# Side-chain swaps on a nanobody against an Mrr-like N-terminal domain

Target sequence: MSITGKKELEKPILEILADGKEWERMALVVELASRLSLTDAELSEGLGGRHAETISKSKLYRYANRAMEDLQVDGFIENPEHGIWRIKT

Starting nanobody (VHH): QVQLVESGGGLVQAGGSLRLSCAASGFTLSTHPVHWYRQAPGKEREWVAAINNRGSATHYADSVKGRFTISRDNAKNTVYLQMNSLKPEDTAVYYCNVMGLDRYGIVVAYWGQGTQVTVSA

Structure prediction before any mutation:
């Protein structure tokens, strides 16, 4: 699977958070990678075609953060404390 | 007390349509996103759709996108799921869900009792 933008990540992020449990950001991104069945090559893909030596530099991480920002603005999810995310209550 | 009540389920032929309702009492839906889930016999409960508090944004599972439409009427404290082009694989109990906080600030999931949808070939 190739990630083309933040928009395709919004639905799976909502599915992960739908049970109401709190998620640390990196744990959420790792779970997202698992649910999308991303290969090691896809996880190592950075923006602009660069190699991502860490998940935090990956295309997945960057787009997931942007998708989470949009979901928060639209009122679907919230950030109750630093680095912790959950469905909007 | 918070209560969610689903209605509008039934038996329908493949290709048909149903409109489900989720009515809330003891709780104001207009401040919360609402989710629909479904559970077929012998399967895990699966997420179907979500709508934000204002009704300005929606999301759908791939299996229903283009066929189902979630909407809300905040004045009636009700959320709807319009289901078109129904298939036998849509057969399930459908639940609405809202996440809230109790008086201690602990996340609480509110679920309705569900409404059965059966789609015959």
């Amino acid at each position: 699977m190739s990630i083309t933008g933040k928009k395709e990540l919004e639905k799976p992020i909502l599915e992960i958070l739908a049970d109401g449990k709190e998620w640390e950001r990196m744990a959420l991104v790792v779970e997202l990678a698992s649910r999308l069945s991303l290969t090691d090559a896809e996880l190592s893909e950075g923006l602009g075609g660069r190699h991502a030596e860490t998940i935090s530099k990956s295309k997945l991480y960057r787009y997931a953060n942007r998708a989470m920002e949009d979901l928060q603005v639209d009122g679907f999810i919230e950030n109750p404390e630093h680095g912790i995310w959950r469905i909007k209550t | 007390q918070v209560q969610l009540v689903e209605s509008g389920g039934g038996l329908v032929q493949a290709g048909g349509s149903l409109r489900l309702s989720c009515a809330a009492s003891g709780f104001t839906l207009s401040t919360h996103p609402v989710h629909w889930y479904r559970q077929a016999p012998g399967k895990e409960r699966e997420w179907v759709a979500a709508i934000n508090n204002r009704g300005s944004a929606t999301h759908y599972a791939d299996s229903v996108k283009g066929r189902f439409t979630i909407s809300r009427d905040n004045a009636k404290n009700t959320v709807y799921l319009q289901m078109n082009s129904l298939k036998p694989e849509d057969t399930a109990v459908y639940y609405c869900n809202v996440m809230g906080l109790d008086r201690y600030g602990i996340v609480v999931a509110y679920w309705g009792q569900g409404t059965q949808v059966t789609v015959s070939a």

The target comes from a Poribacteria bacterium and is annotated as a restriction system protein Mrr-like N-terminal domain-containing protein; the sequence may be just one domain of it. Both chains are numbered sequentially, with no antibody numbering scheme.

The site on the target has a hydrophobic patch made of Leu14, Leu71, Phe76 and Ile87. Around it lie the charged helix residues Glu10, Lys11 and Asp74 and the loop residues Gly20, Arg86, Lys88 and Thr89. In the starting design, the binder's CDR2 covers target Phe76, CDR1 and CDR3 meet the target's 86–89 loop, and framework Trp47 rests against target Lys11.

All structures here, and all calls on whether binding rises, falls or holds, are computed rather than measured. Each candidate is made from the incumbent, the best design so far, and compared with it.

## CDR1 beside target Lys88

The first candidate, P33E, is expected to reduce affinity sharply. Binder Pro33 lies against target Lys88, so a glutamate could in principle form a salt bridge, but the modelled nanobody no longer settles into a reliable position. One possibility is that the carboxylate sits too near the hydrophobic patch to stay hydrated. The starting design remains the incumbent.

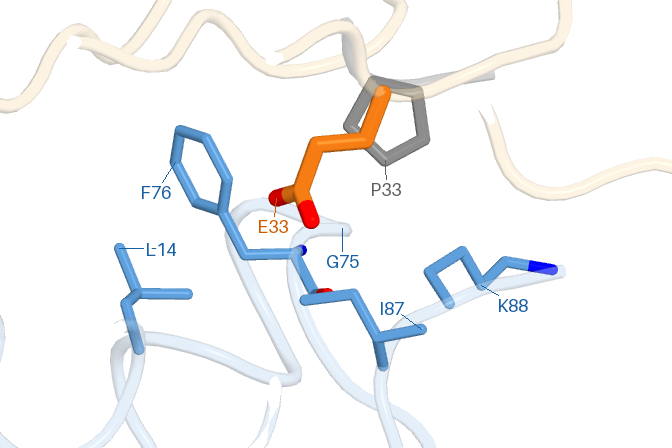
P33E laid onto the earlier pose, with the old side chain gray, the new one orange, and target residues including Phe76, Ile87 and Lys88 blue. The close-ups each come from a single predicted structure, whose polar contacts are dashed; the description keeps to bonds found in a majority of the models.

P33F is predicted to diminish binding greatly as well. Again there is no trustworthy placement to inspect. Since an acid and an aromatic ring both fare badly, limited room is a plausible shared cause, and Pro33 stays.

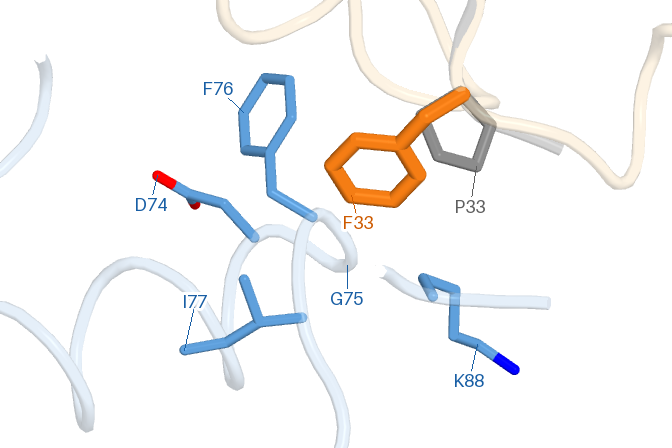
P33F overlaid on the earlier pose, near target Gly75, Phe76 and Lys88.

## CDR2 and its neighbors around target Phe76

T58M+H59I is expected to enhance affinity substantially, and it becomes the incumbent. Binder position 58 only grazes target Phe76, as either threonine or methionine. Binder His59 touches target Glu10, Leu14, Leu71 and Phe76, whereas Ile59 keeps just Phe76. Elsewhere, binder Trp47 gains target Leu14 and binder His32 leaves target Thr89. Removing a polar ring from a largely hydrophobic spot may save a desolvation cost that outweighs the lost contacts.

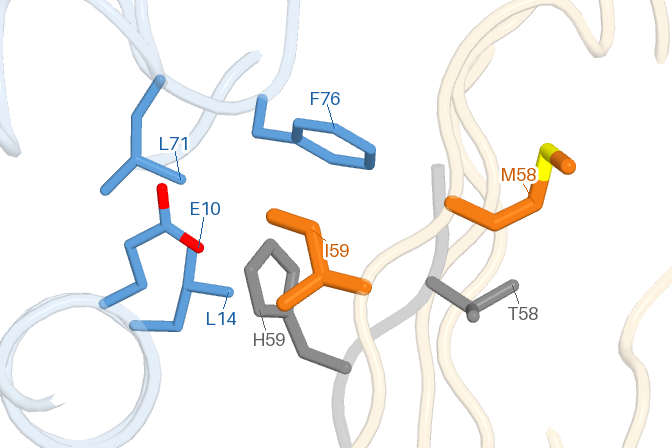
T58M+H59I with target Glu10, Leu14, Leu71 and Phe76.

I51R+N52D is expected to hurt badly and is dropped. Binder Ile51 hardly reaches the target, but Asn52 hydrogen-bonds to the backbone of target Asp74 and leans on Phe76. The candidate has no dependable bound structure. Aspartate would lose the amide's hydrogen-bond donor and put one acid beside another, while arginine might disturb the nanobody's own packing. Either swap could be responsible.

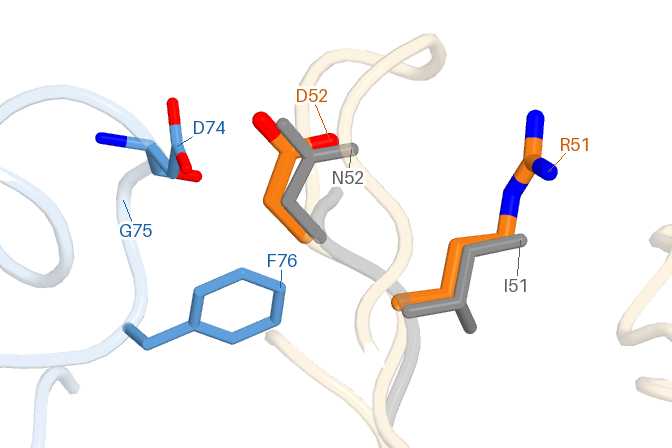
I51R+N52D beside target Asp74, Gly75 and Phe76.

The reversion M58T is predicted to leave binding about the same. Both side chains merely brush target Phe76. This separates the earlier pair: the large predicted gain survives without the methionine, so it belongs to H59I. The incumbent keeps Met58.

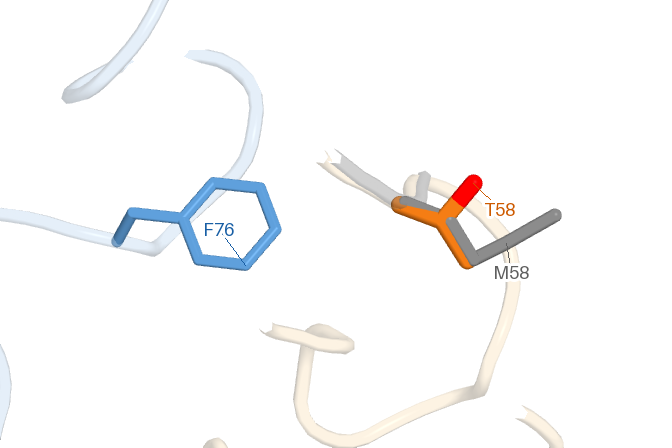
M58T next to target Phe76.

For P33G+G100N, affinity is expected to hold steady, and neither swap is adopted. Binder Gly33 gives up proline's contact with target Lys88, while CDR3 position 100 stays at the fringe of target Thr89. Binder Glu46 now meets target Lys11 and binder Trp47 makes a backbone hydrogen bond to target Glu15, though binder Lys65 approaches the like-charged target Lys7. Glycine being tolerated, at least in this pair, fits the idea that position 33 needs to be small.

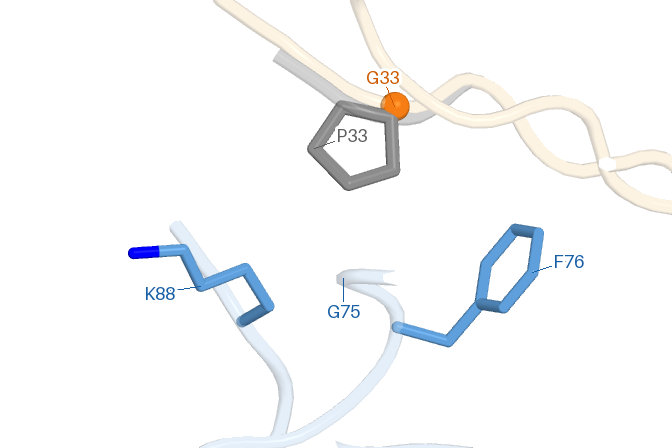
P33G with target Gly75, Phe76 and Lys88.

I59G+V107T is predicted to diminish binding severely and is discarded. In the incumbent, binder Ile59 covers target Phe76, and Val107 in CDR3 sits among target Gly20, Arg86 and Thr89. The swaps remove one hydrophobic side chain and make the other more polar, and no credible complex emerges. Lost nonpolar packing is a reasonable guess, but it cannot be assigned to one position.

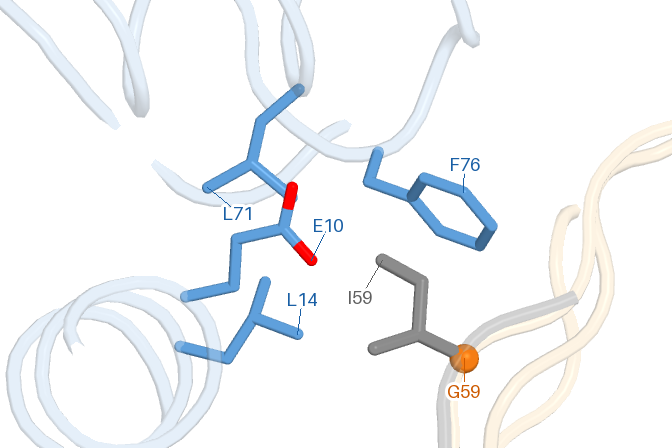
I59G superimposed on the earlier pose, with target Glu10, Leu14, Leu71 and Phe76.

## CDR3 along the target's 86–89 loop

I51F+L101I is expected to neither help nor hurt, so the incumbent stands. Binder position 51 still only skims target Phe76, and Ile101 lies against target Thr89 as leucine does. The peripheral changes seen with P33G+G100N recur at binder Glu46, Trp47 and Lys65. Their appearance after unrelated swaps suggests a small shift in how the nanobody sits.

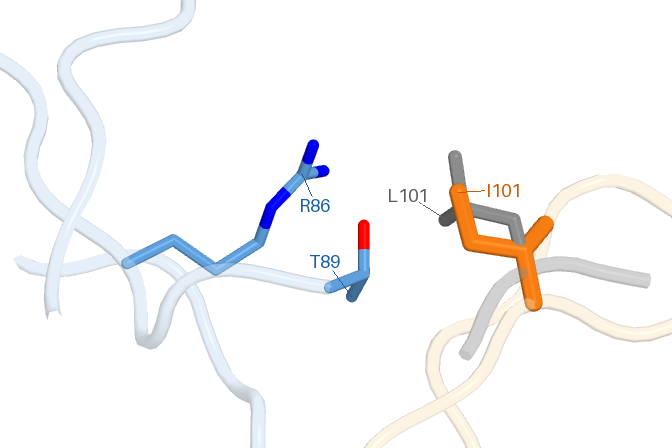
L101I beside target Arg86 and Thr89.

M99I is expected to reduce affinity markedly and is not kept. Methionine and isoleucine at this binder position both contact target Ile87, so the contacts do not explain the loss. Even an exchange between hydrophobic residues of similar size can carry a large predicted cost.

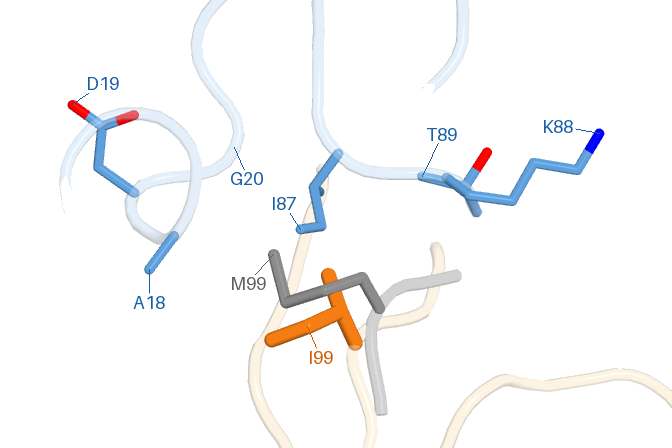
M99I among target Ala18, Gly20, Ile87 and Thr89.

M99V+L101R is predicted to boost binding and takes over as incumbent. Binder Val99 keeps target Ile87 and adds Gly20. Binder Arg101 trades leucine's contact with target Thr89 for a place near target Arg86, an unpromising pairing of positive charges.

Elsewhere, binder His32 regains target Thr89, binder Tyr37 hydrogen-bonds to the backbone of target Leu14, and binder Glu46 reaches target Lys11. Valine is branched like isoleucine but smaller, and might let the surfaces settle closer. Neither swap is tested alone, however, so the credit goes to the pair.

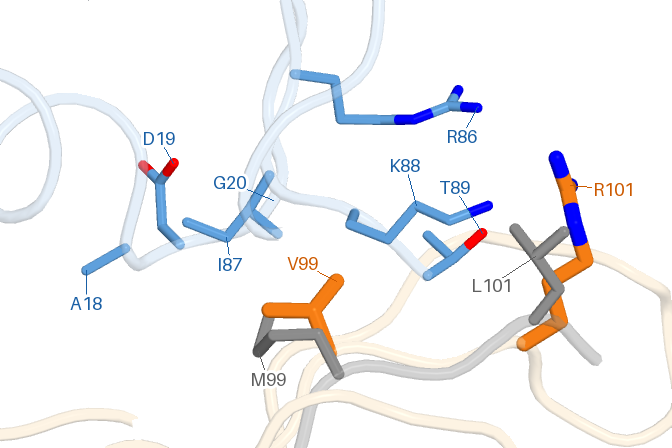
M99V+L101R with target Gly20, Arg86, Ile87 and Thr89.

## CDR1 and CDR2 across the hydrophobic patch

With N52I, affinity is expected to fall steeply. Isoleucine cannot reproduce the hydrogen bond from binder Asn52 to the backbone of target Asp74. The modelled nanobody adopts a different pose, with Ile52 against target Ala33 and Ser34. This suggests that the asparagine helps fix the binder's orientation, and it is retained.

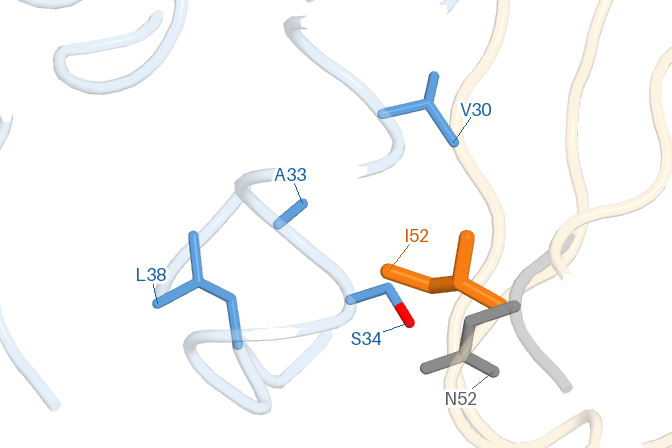
N52I with the old binder laid onto the new pose, near target Val30, Ala33, Ser34 and Leu38.

H35I is expected to hurt considerably and is set aside. In the incumbent, binder His35 has only glancing contact with target Leu14, Phe76 and Ile87, while Ile35 meets target Ala18. Binder Pro33 picks up target Phe76 and Ile87, and binder Ile59 picks up target Lys11. However, binder Tyr37 loses its hydrogen bond to target Leu14, and binder Glu46 loses its packing and salt bridge with target Lys11. Those polar losses may outweigh the new nonpolar contacts.

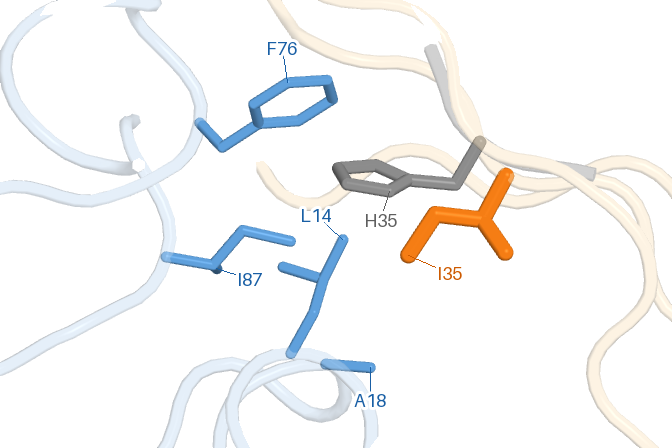
H35I with target Leu14, Ala18, Phe76 and Ile87.

A50S+N52G is predicted to diminish binding drastically, leaving the incumbent in place. Binder Ala50 and Asn52 both lie against target Phe76, and the candidate cannot be placed with any certainty. Serine brings a hydroxyl to a nonpolar contact, and glycine deletes the side chain that bonds to target Asp74. The result agrees with the other losses of Asn52, although Ser50 may contribute.

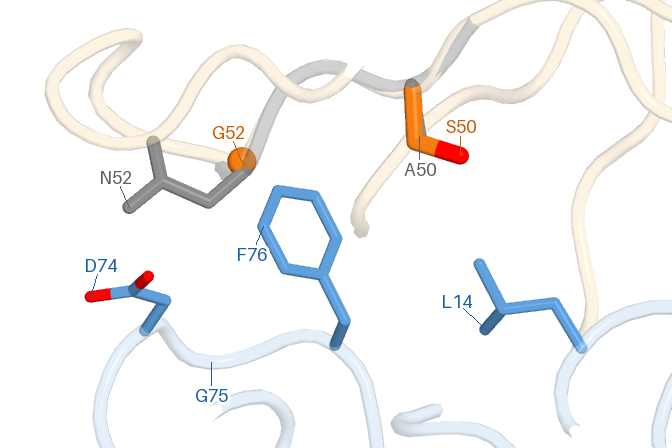
A50S+N52G laid onto the earlier pose, with target Leu14, Asp74, Gly75 and Phe76.

H35F+G100L is expected to enhance affinity, and both swaps are carried forward. Binder Phe35 makes solid contact with target Leu14, Phe76 and Ile87, which histidine only brushes. Binder Leu100 just reaches target Thr89, where glycine has no consistent contact. Binder Pro33 also gains target Phe76, while binder His32 loses target Thr89. A larger, nonpolar ring filling the patch is the more natural explanation, but no candidate separates it from Leu100.

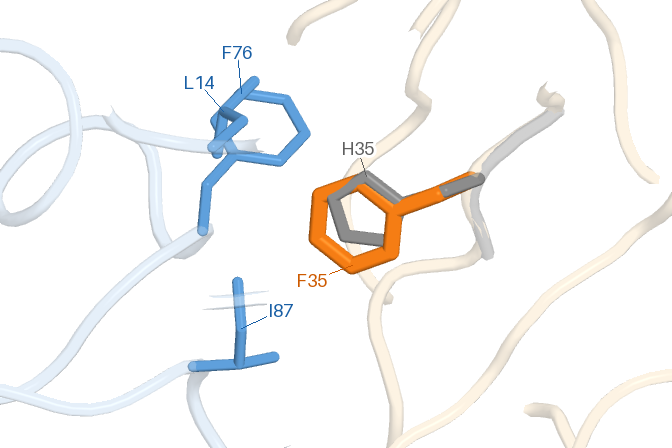
H35F facing target Leu14, Phe76 and Ile87.

## The patch and its charged rim

I59R is predicted to boost binding and gives a new incumbent. Binder Ile59 contacts only target Phe76. Arg59 keeps that contact, lies along target Glu10 and Asp74 with salt bridges to both, and hydrogen-bonds to the backbone of target Asp70. Arginine seems well suited to this boundary: its aliphatic stem can cover the ring, while its charged tip makes bonds to the acids that neither histidine nor isoleucine provides here.

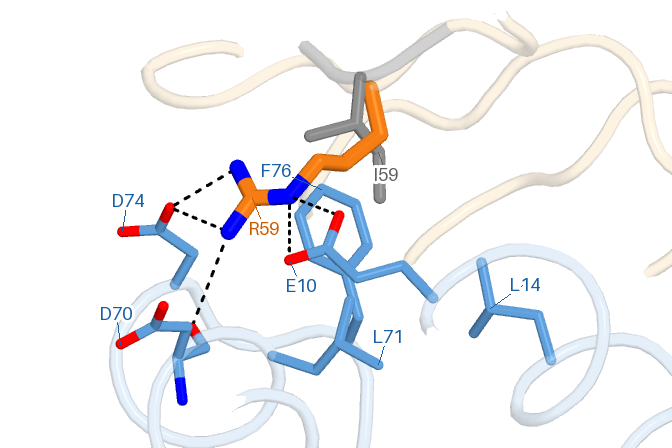
I59R with target Glu10, Asp70, Asp74 and Phe76.

V99L+R101L is expected to reduce affinity and is not adopted. Binder Leu99 contacts target Gly20 and Ile87 just as valine does. Binder Leu101 returns to target Thr89 and removes the like-charge pairing with target Arg86. The contacts offer no clear reason for the decline. Extra bulk at 99 may be unwelcome, or Arg101 may be more useful than it looks.

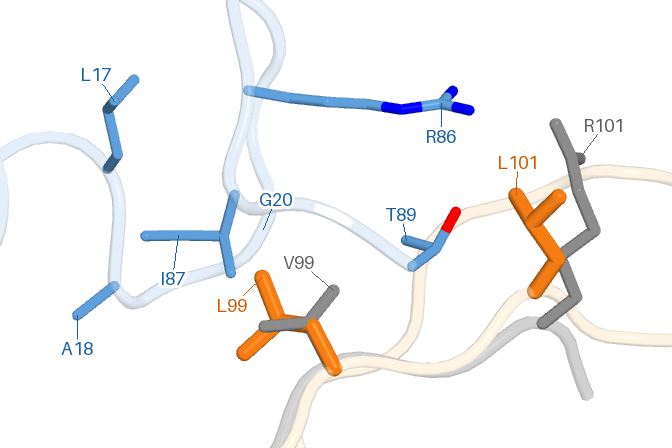
V99L+R101L near target Gly20, Arg86, Ile87 and Thr89.

R59Q is predicted to diminish binding strongly, so arginine stays. Binder Gln59 still touches target Phe76 and hydrogen-bonds to target Lys7 and Asp74, but the salt bridges and the bond to target Asp70 disappear. Binder Pro33 also comes away from target Phe76 and Lys88, while binder Tyr37 gains target Glu15. Neutral hydrogen bonds appear to be a poor substitute for the charge pairing, though the loosening at CDR1 may share the blame.

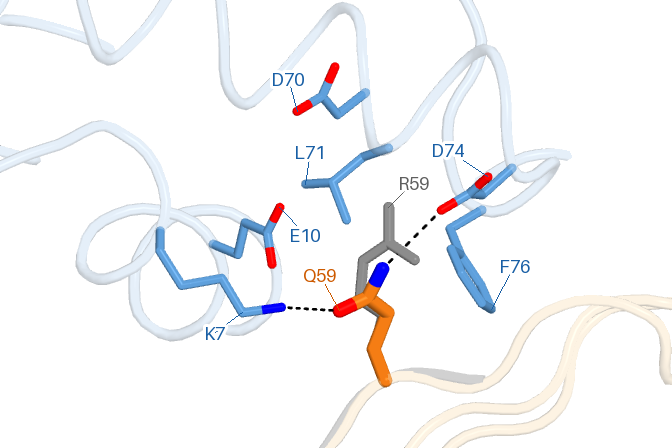
R59Q with target Lys7, Glu10, Asp70, Asp74 and Phe76.

A50M+V99I is expected to hurt a great deal and is rejected. Binder Met50 extends from target Phe76 to Leu14, but binder Phe35 loses that same leucine and binder Pro33 loses target Phe76. The longer side chain may be crowding out its neighbors. Binder Ile99 keeps valine's contacts with target Gly20 and Ile87, yet the earlier M99I result makes it a suspect too.

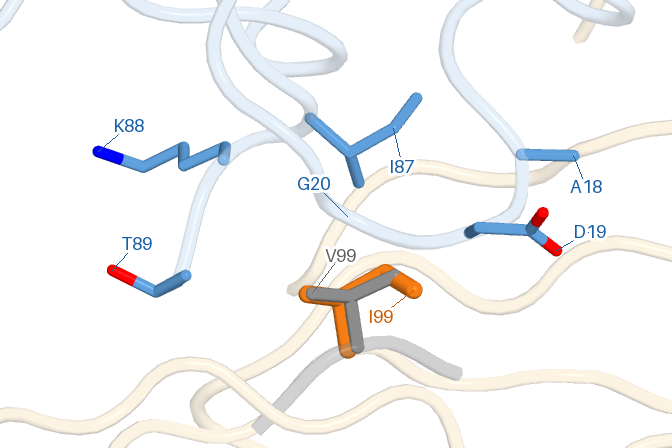
V99I beside target Ala18, Gly20 and Ile87.

F35I+R101S is expected to reduce affinity heavily, and the incumbent is unchanged. Binder Ile35 loses target Phe76 and scarcely reaches Leu14 and Ile87. Binder Ser101 removes the positive charge near target Arg86 and rests on Thr89, while binder Ala61 parts from target Lys11. Serine's share is unknown, but together with H35I, this suggests that isoleucine cannot span the patch as a flat ring can.

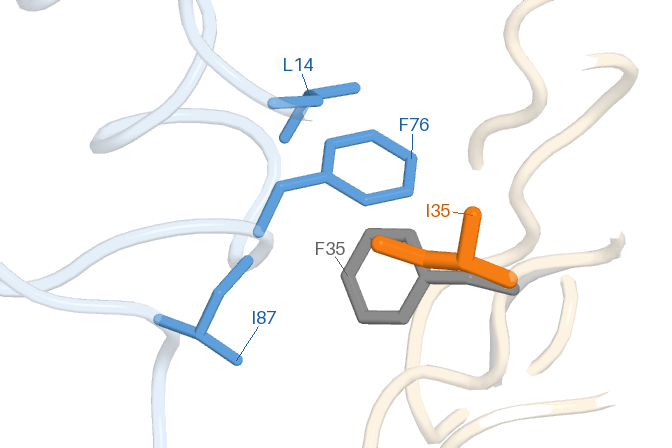
F35I with target Leu14, Phe76 and Ile87.

## The whole interface

The best design overall is the incumbent established by I59R. Relative to the start it carries H35F+T58M+H59R+M99V+G100L+L101R, and it is predicted to bind far better, with a confidently modelled interface.

Final nanobody: QVQLVESGGGLVQAGGSLRLSCAASGFTLSTHPVFWYRQAPGKEREWVAAINNRGSAMRYADSVKGRFTISRDNAKNTVYLQMNSLKPEDTAVYYCNVVLRDRYGIVVAYWGQGTQVTVSA

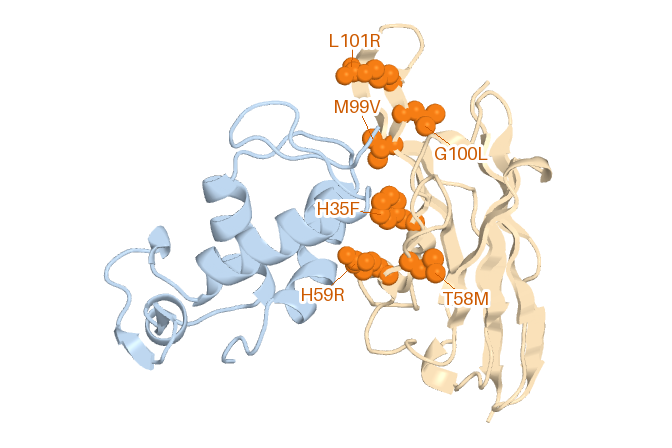
The final complex, with the target pale blue, the binder pale orange, and side chains that differ from the start as orange spheres.

The predictions favor a binder that closely covers target Leu14, Phe76 and Ile87. That means an aromatic ring at binder position 35, with phenylalanine the best supported (though it arrives together with Leu100), and compact neighbors such as Pro33, Ala50 and Ala57. At the acidic rim, they favor binder Asn52 for its hydrogen bond to the backbone of target Asp74, and binder Arg59 for its salt bridges to target Glu10 and Asp74. Single swaps support both of these.

In CDR3, the preferred combination is Val99 with Arg101, alongside the original Val107 against the target loops. The binder's framework contributes as well: Tyr37, Glu46 and Trp47 engage the target helix that carries Lys11, Leu14 and Glu15. Binder position 58 accepts either threonine or methionine.

The predictions argue against glutamate or phenylalanine at binder position 33, isoleucine at 35 or 99, replacing Asn52, and trading Arg59 for glutamine. Added hydrophobicity alone is a poor guide for this target, where the favored side chains fit the shape of the patch and offer polar partners to its rim.